Changes to a minibinder against the phenylpyruvate tautomerase PptA

The target is the phenylpyruvate tautomerase PptA from Geodermatophilales, a member of the 4-oxalocrotonate tautomerase family, and the chain used may be one domain of it.

Target sequence: MPFYTCYTSEDALSADQRAHIAEAITRIHVGHTGAPRGFVRVLFQESAKGDCYTAGEVADFGMIRGVIRAGRSAQTKEALLRDLWELLQTVTGLGDHELLVSVQENPASNAMEGGEVLPEPGQEAQWMARH

Starting binder, a minibinder of 91 residues: SEEEEKEKEAQRELLRKLSLEEVKEVLEVMELRAKEYASGEPLDSVADLPYFDDQASAVMSLFYDHENDPEAQKAMIEVTREVIAEKEAQQ

Computed backbone of the complex, before any changes:
């Protein structure tokens, strides 16, 4: 973990823009949490044209949803959200009412990577040194 | 304690793998983050921080593990300063 999904309408992002967002999300997460780059996953999900709705009407939007390990401070989570917001706004040019960024916390015990349950917050580097 | 000394030695081993310039950048970010954690001010954007490769990020992971522990933060900063002095003596 972490796992980030970037949601847009079809054709909203070029391949170069997706590569840029993926690298930027990786740097943002590593820069605030110290998680190893190799654990940061980024996926892009597109909705077909006409399949995005706001207030019951067809309307495009951009969204980043991250699943992160529980135990980060509110201060750290806020910094993640701010950097993710600025990234998405800059790349898409969407307005304040067309963007959403969120993080969902997941206990380390609810995730497995490398065939092992993930370490609790505060144990990541020790876990990496053993693997 | 024995655990504290093992953690300090693990930190030293990671830091010794880095270049002197990288350890200085790590220290700078550690000091910045420690002040931000203590004050409760918003953390600086990643755009304002040095880029860290996987080895440097492993050291930062140890530090971020202690975001709620000011004494552990202080101890890690001191170990980082010691490694800088060690590397400078080798130049």
């Amino acid at each position: 973990m972490p796992f980030y999904t970037c949601y847009t309408s079809e054709d909203a992002l070029s391949a170069d823009q997706r590569a840029h967002i993926a690298e930027a999300i990786t740097r943002i997460h590593v820069g605030h949490t110290g998680a190893p780059r190799g654990f940061v996953r980024v996926l892009f999900q597109e909705s077909a044209k006409g399949d995005c709705y706001t207030a019951g009407e067809v309307a495009d939007f951009g969204m980043i949803r991250g699943v992160i390990r529980a135990g980060r401070s509110a201060q750290t989570k806020e910094a993640l959200l701010r950097d993710l917001w600025e990234l998405l706004q800059t790349v898409t040019g969407l307005g304040d009412h067309e963007l959403l960024v969120s993080v969902q916390e997941n206990p380390a015990s609810n995730a497995m990577e490398g065939g092992e349950v993930l370490p609790e917050p505060g144990q990541e580097a020790q876990w990496m040194a053993r693997h | 304690s024995e655990e504290e000394e093992k953690e300090k030695e693990a930190q030293r081993e990671l830091l010794r793998k880095l270049s002197l310039e990288e350890v200085k950048e790590v220290l700078e970010v550690m000091e910045l983050r420690a002040k931000e954690y203590a004050s409760g001010e918003p953390l600086d954007s990643v755009a304002d921080l040095p880029y860290f490769d996987d080895q440097a990020s492993a050291v930062m992971s140890l530090f971020y593990d202690h975001e709620n522990d000011p004494e552990a933060q202080k101890a890690m900063i001191e170990v980082t300063r010691e490694v800088i002095a060690e590397k400078e003596a080798q130049q």

The site on the target comprises a helical stretch from Ala24 to Thr33, the following turn through Gly34 to Arg37, a second stretch from Ser73 to Asp83, and Gly122 and Glu124 near the chain's end. None of the binders has been made or assayed, and every structure and binding effect is a prediction. All changes are in the binder, and each design is built on and compared with the current lead, at first the starting sequence.

1. The first design changes arginine 33 to tyrosine in the second helix and glutamate 67 to arginine in a loop. The starting binder has no reliable placement on the target, so neither residue has known contacts. The variant is annotated as lowering predicted affinity. It also lacks a reliable placement, and the effects of removing one charge and reversing another cannot be separated.

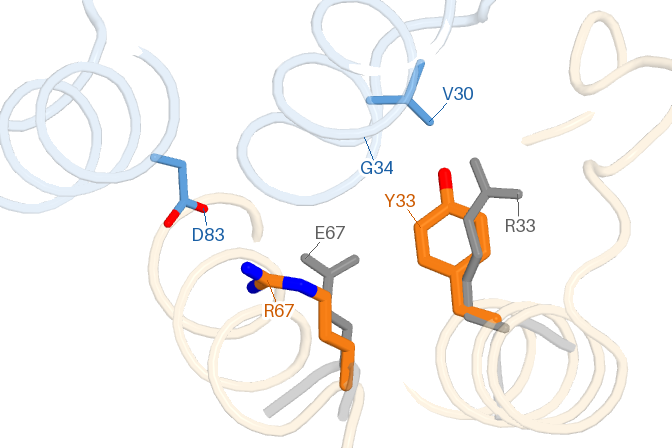
Arginine 33 to tyrosine and glutamate 67 to arginine, with the old binder overlaid on the new pose, old side chains gray, new ones orange, and target Val30, Gly34 and Asp83 blue. Only one of the repeated predictions is pictured each time, with dashes for its possible hydrogen bonds; the description keeps to bonds found in a majority of the models.

2. Proline 42 to phenylalanine alters the loop between the second and third helices, where no contacts can yet be assigned. The computed annotation is affinity-reducing. The binding mode stays uncertain, so any explanation, such as a loss of the rigidity proline gives a loop, is conjecture.

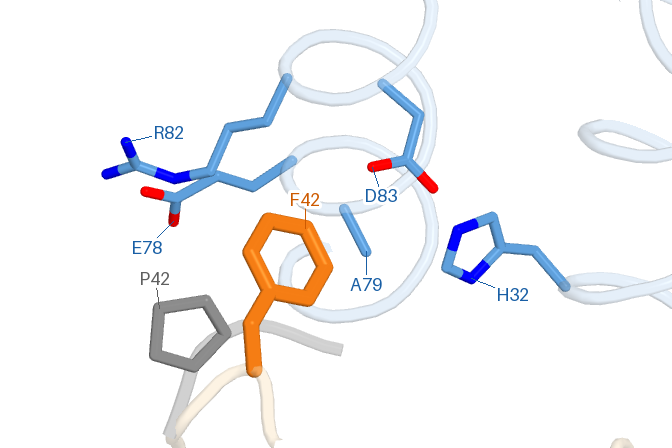
Proline 42 to phenylalanine, with the old binder overlaid on the new pose, near target His32, Ala79 and Asp83.

3. Serine 45 to methionine replaces a small hydroxyl side chain in the same loop, again without known partners. The variant's affinity is estimated to be lower than that of the current lead. No dependable complex emerges to show why, although methionine is both bulkier and a much poorer hydrogen-bonding partner.

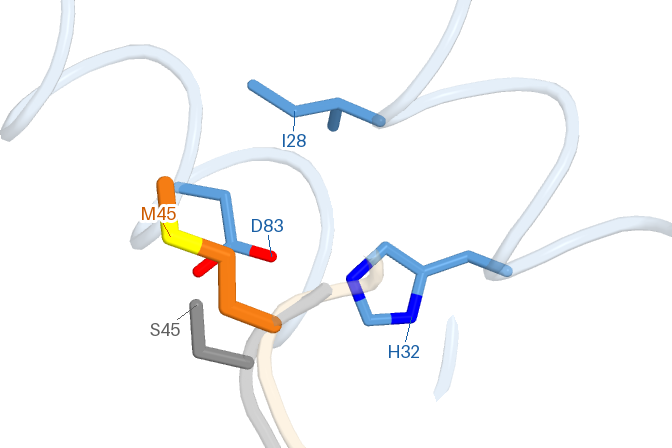
Serine 45 to methionine, with target Ile28, His32 and Asp83.

4. Serine 57 to alanine removes a hydroxyl, also without assigned contacts, from the third helix. The variant is expected to surpass the current lead in binding and takes its place. A well-defined complex now appears, with Ala57 resting against target Gly34. Alanine favors helices, and its methyl group probably suits the close approach that a glycine surface allows.

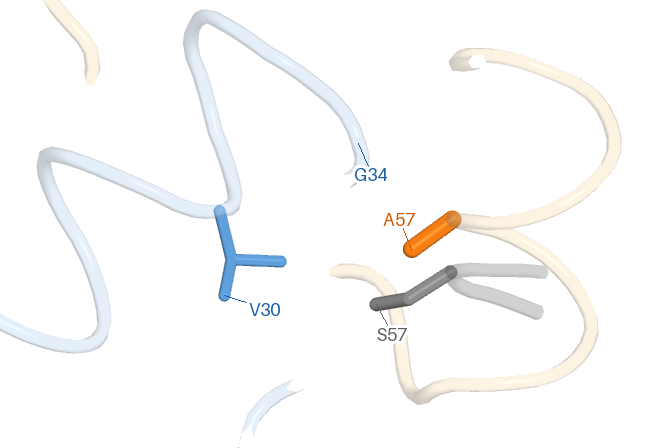
Serine 57 to alanine, with target Val30 and Gly34.

5. Glutamate 9 to lysine in the first helix accompanies valine 23 to alanine in the second, and neither original residue touches the target consistently. The pair is predicted to enhance affinity, and both are carried forward. The new residues also make no lasting contact, while binder Asp54 loses its packing on target Pro36 and binder Asp65 on target Pro121. These contacts do not explain the gain, which cannot be credited to either change alone.

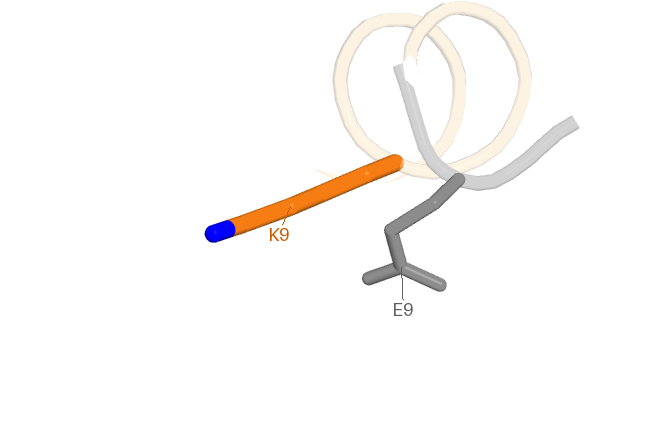
Glutamate 9 to lysine, with no target residue near enough to be drawn.

6. Alanine 47 to tyrosine enlarges a loop residue that has no regular contact with the target. The variant is annotated as roughly preserving predicted affinity and is not adopted. Tyr47 lies against target Arg27 and Ile28, binder Tyr51 hydrogen-bonds to target Arg37, and binder Tyr64 gains packing on target Gly31 and Gly34. However, binder Asp54 loses its bond to the target Arg37 backbone and Ala57 leaves target Gly34, so gains and losses may cancel.

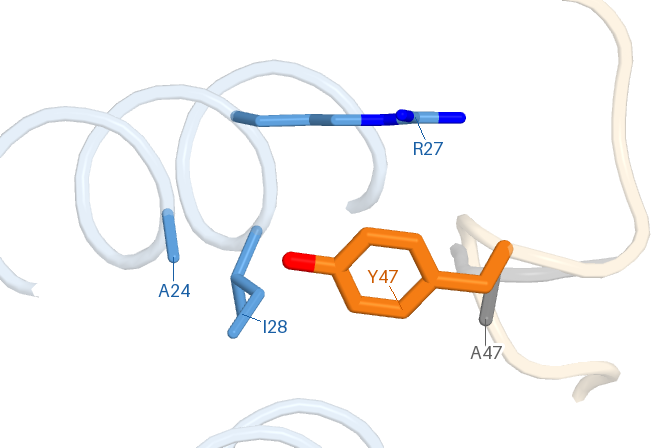
Alanine 47 to tyrosine, with target Ala24, Arg27 and Ile28.

7. Tyrosine 37 to phenylalanine deletes the hydroxyl of a second-helix residue that only grazes target Gln75. The computed annotation is strongly affinity-reducing, and the binder is no longer placed with confidence. So light a contact does not account for this, and the hydroxyl may instead support the binder's own structure.

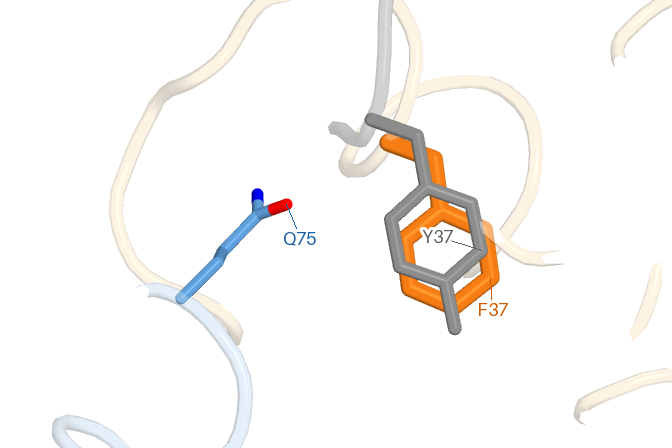
Tyrosine 37 to phenylalanine, with target Gln75.

8. Arginine 33 to leucine is paired with leucine 62 to phenylalanine in the third helix. Arg33 brushes target His32, whereas Leu62 has no stable partner on the target. Affinity is estimated to be far lower than that of the current lead. The defined binding mode disappears, and either the lost polar side chain or the added bulk could be responsible.

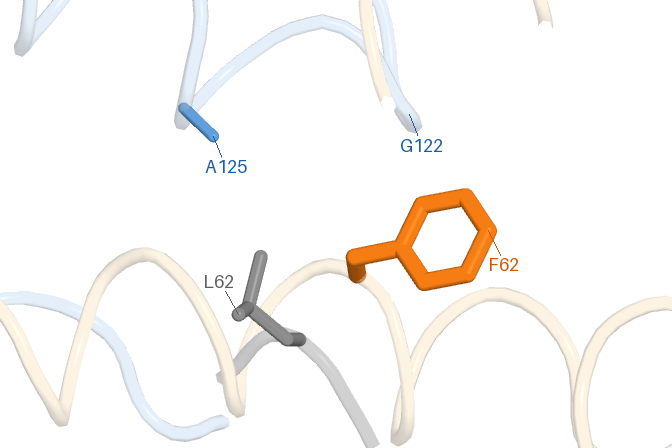
Leucine 62 to phenylalanine, with target Gly122 and Ala125.

9. This design combines glutamate 41 to arginine, aspartate 54 to glutamate and tyrosine 64 to histidine. The backbone of loop residue Glu41 hydrogen-bonds to target Gln75. In the third helix, Asp54 bonds to the target Arg37 backbone, and Tyr64 bonds to the target Gly31 backbone while packing on His32 and Thr33. The variant is expected to fall far short of the current lead in binding. No trustworthy complex remains. Bonds to a backbone demand precise reach, which a longer acid or shorter ring could spoil, but no single change is isolated.

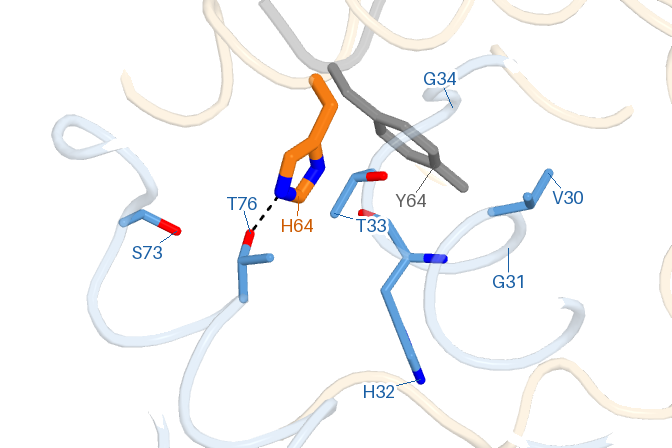
Tyrosine 64 to histidine, with target Gly31, His32, Thr33 and Gly34.

10. Leucine 49 to phenylalanine alters a loop residue in marginal contact with target Gly31. The change is predicted to leave affinity about the same, and the lead stands. Phe49 is just as peripheral, although binder Tyr51 gains packing on target Arg37. The position appears to tolerate either hydrophobic side chain.

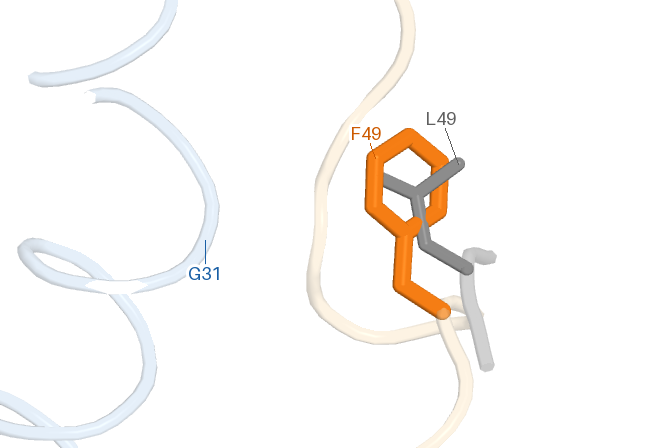
Leucine 49 to phenylalanine, with target Gly31.

11. Glutamate 3 to serine, glutamate 36 to glutamine and leucine 43 to asparagine are made together. Glu3 has no persistent target contact, the backbone of second-helix Glu36 bonds to target Gln75, and loop residue Leu43 packs on target Gln75 and Ala79. The variant is annotated as greatly lowering predicted affinity. Its position on the target becomes uncertain. A polar amide would plausibly replace leucine's nonpolar packing poorly, though the other changes may contribute.

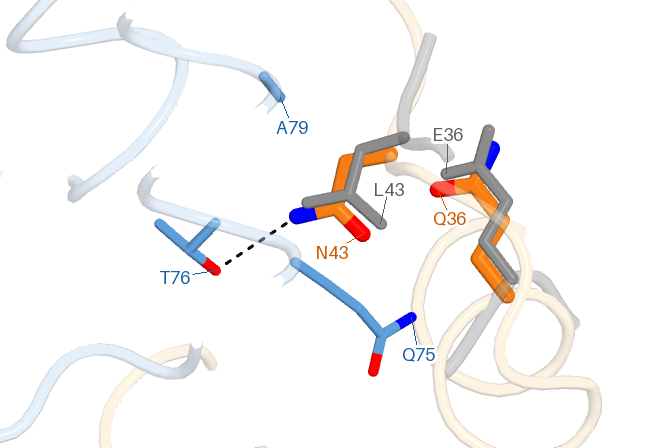
Leucine 43 to asparagine and glutamate 36 to glutamine, with target Gln75, Thr76 and Ala79.

12. Glutamate 67 to serine shortens a loop residue that packs on target Ser73 and hydrogen-bonds to Ser73, including its backbone, and to Thr76. The computed annotation is sharply affinity-reducing, and no reliable complex is obtained. A carboxylate suits this cluster of hydrogen-bond donors, and serine probably lacks the reach and charge to replace it. The same reading would fit the arginine in design 1, although that change was not made alone.

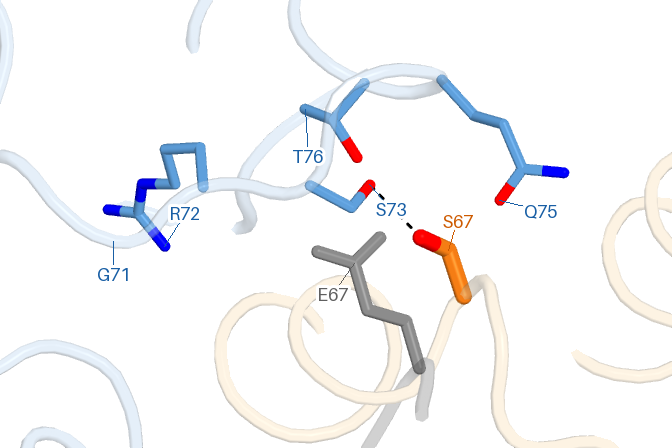
Glutamate 67 to serine, with target Ser73, Gln75 and Thr76.

13. Asparagine 68 to aspartate adds a charge at the next loop position, which does not engage the target steadily. Affinity is estimated to be higher than that of the current lead, and the change is kept. Asp68 makes no steady contact either, so any benefit is presumably indirect, through loop shape or electrostatics.

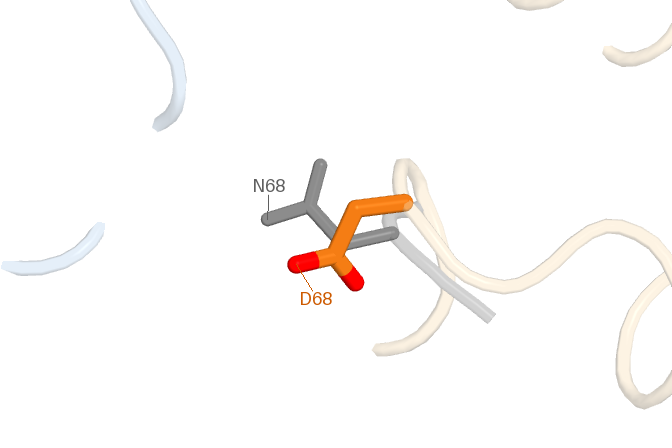
Asparagine 68 to aspartate, with no target residue near enough to be drawn.

14. Tyrosine 51 to proline replaces a loop aromatic that lies against target Arg27. The variant is expected to bind much more weakly than the current lead. Pro51 still packs on Arg27, but binder Arg33 loses a hydrogen bond to target His32. In this loop, the smaller ring may be an inadequate substitute for tyrosine's broad face against arginine.

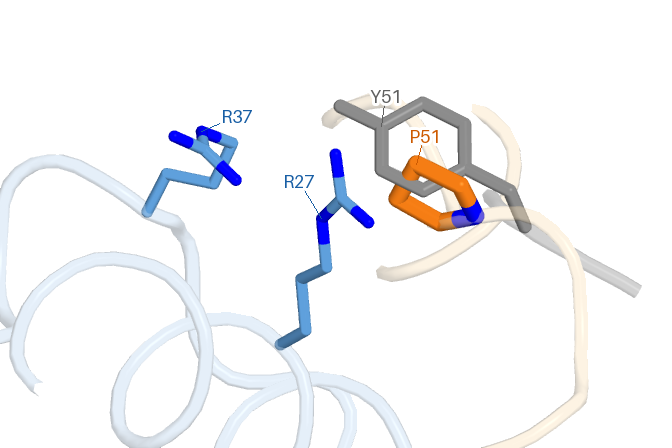
Tyrosine 51 to proline, with target Arg27 and Arg37.

15. Aspartate 44 to threonine removes a charge from a loop residue that only skims target His32. The change is predicted to enhance affinity and joins the lead. Thr44 touches His32 just as lightly, leaving the gain unexplained by contacts, though less negative charge near target Asp83 might help.

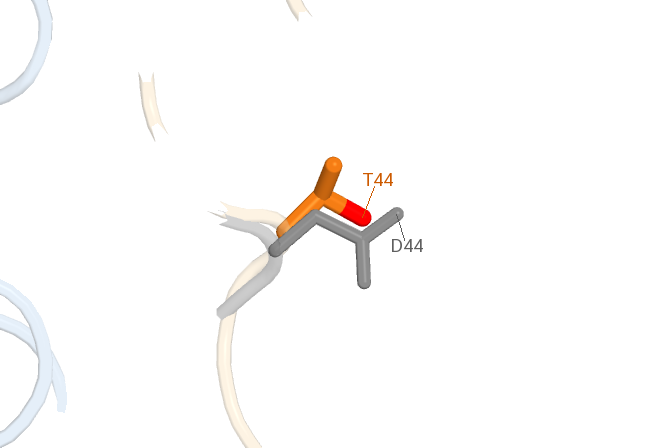
Aspartate 44 to threonine, with no target residue near enough to be drawn.

16. Tyrosine 51 to asparagine puts a small amide in place of the ring that packs on target Arg27. The variant is annotated as markedly lowering predicted affinity. Asn51 holds no steady contact. Binder Ala47 gains packing and a backbone bond with target Arg27, and binder Phe52 meets target Val30, but binder Val46 loses its packing on target Ile28 and His32 and its backbone bond to Asp83. As with proline, removing the aromatic ring seems to unsettle contacts elsewhere.

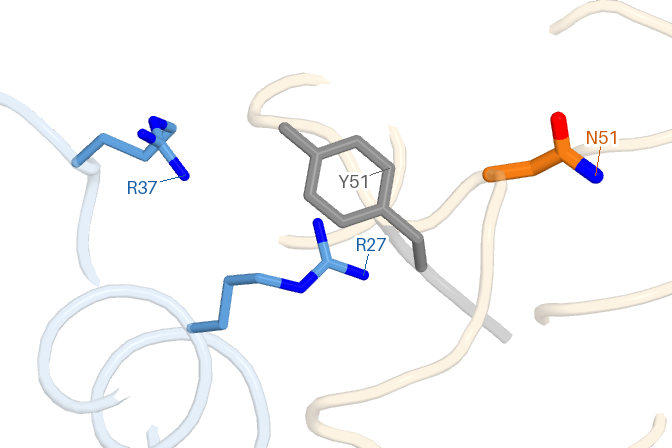
Tyrosine 51 to asparagine, with target Arg27 and Arg37.

17. Alanine 47 to tyrosine, leucine 49 to phenylalanine and tyrosine 51 to proline are combined in one loop. Of the original residues, only Tyr51 contacts the target steadily, at Arg27. The computed annotation is affinity-enhancing, and all three changes are carried forward. Tyr47 packs on target Arg27 and Ile28, and Pro51 on Arg27. The backbones of Phe49 and binder Val46 bond to that arginine, Val46 also packs against it, and binder Phe52 gains packing on target Val30. Singly, on earlier leads, these changes were predicted to be neutral or very harmful, which suggests cooperation: Tyr47 may supply the aromatic face lost at position 51 while proline shapes the loop.

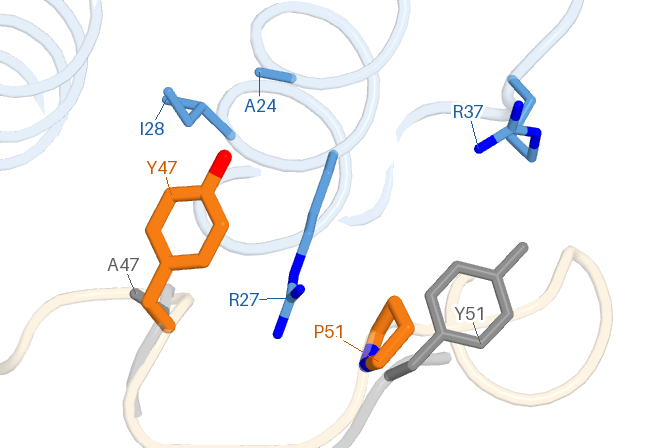
Alanine 47 to tyrosine and tyrosine 51 to proline, with target Ala24, Arg27, Ile28 and Arg37.

18. Glycine 40 to tyrosine adds a large side chain at a loop position in faint contact with target Gln75. Affinity is estimated to be lower than that of the current lead, which is retained. Tyr40 hardly engages Gln75 either. Binder Ser61 gains a hydrogen bond to target Glu124, but binder Tyr64 loses its packing on target Gly34. The loop may need glycine's conformational freedom.

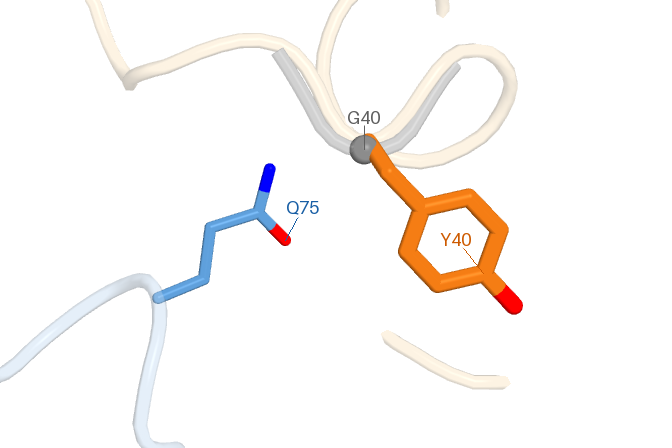
Glycine 40 to tyrosine, with target Gln75.

Design 17 is the best overall, with a confidently modelled interface and far better predicted binding than the start. It carries Lys9, Ala23, Thr44, Tyr47, Phe49, Pro51, Ala57 and Asp68.

Final sequence: SEEEEKEKKAQRELLRKLSLEEAKEVLEVMELRAKEYASGEPLTSVYDFPPFDDQAAAVMSLFYDHEDDPEAQKAMIEVTREVIAEKEAQQ

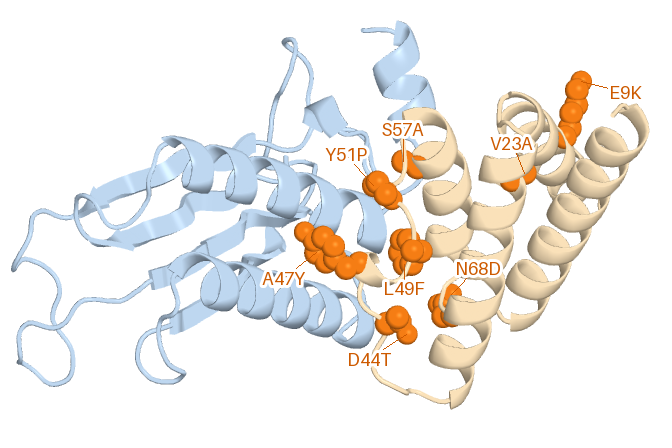
The whole final complex, with the target pale blue, the binder pale orange, and side chains that differ from the start as orange spheres.

The predictions favor a binder that covers the target's Arg27 to His32 surface with nonpolar and aromatic side chains, here Val46, Tyr47, Pro51 and Phe52, while loop backbone groups hydrogen-bond to target Arg27 and Asp83. Against target Gly34 they favor a small side chain, with alanine preferred to serine at binder position 57. Binder Tyr64 packs beside it and bonds to the target Gly31 backbone, and binder Asp54 bonds to the target Arg37 backbone. On the other stretch of the site, they favor glutamate at binder position 67 for target Ser73 and Thr76. The modelled interface also uses nonpolar Leu43 against target Gln75 and Ala79, the backbones of Glu36 and Glu41 for target Gln75, and the small, polar Ser45 for target Asp83.

The predictions argue against shortening binder Glu67, removing the hydroxyl of Tyr37, placing bulky residues at positions 40, 42 or 45, and replacing Tyr51 without accompanying changes in its loop. Binder Arg33, Leu43, Asp54 and Tyr64 seem worth conserving, although they were changed only in combinations. Positions with little or no target contact, such as 44 and 68, can still improve predicted binding.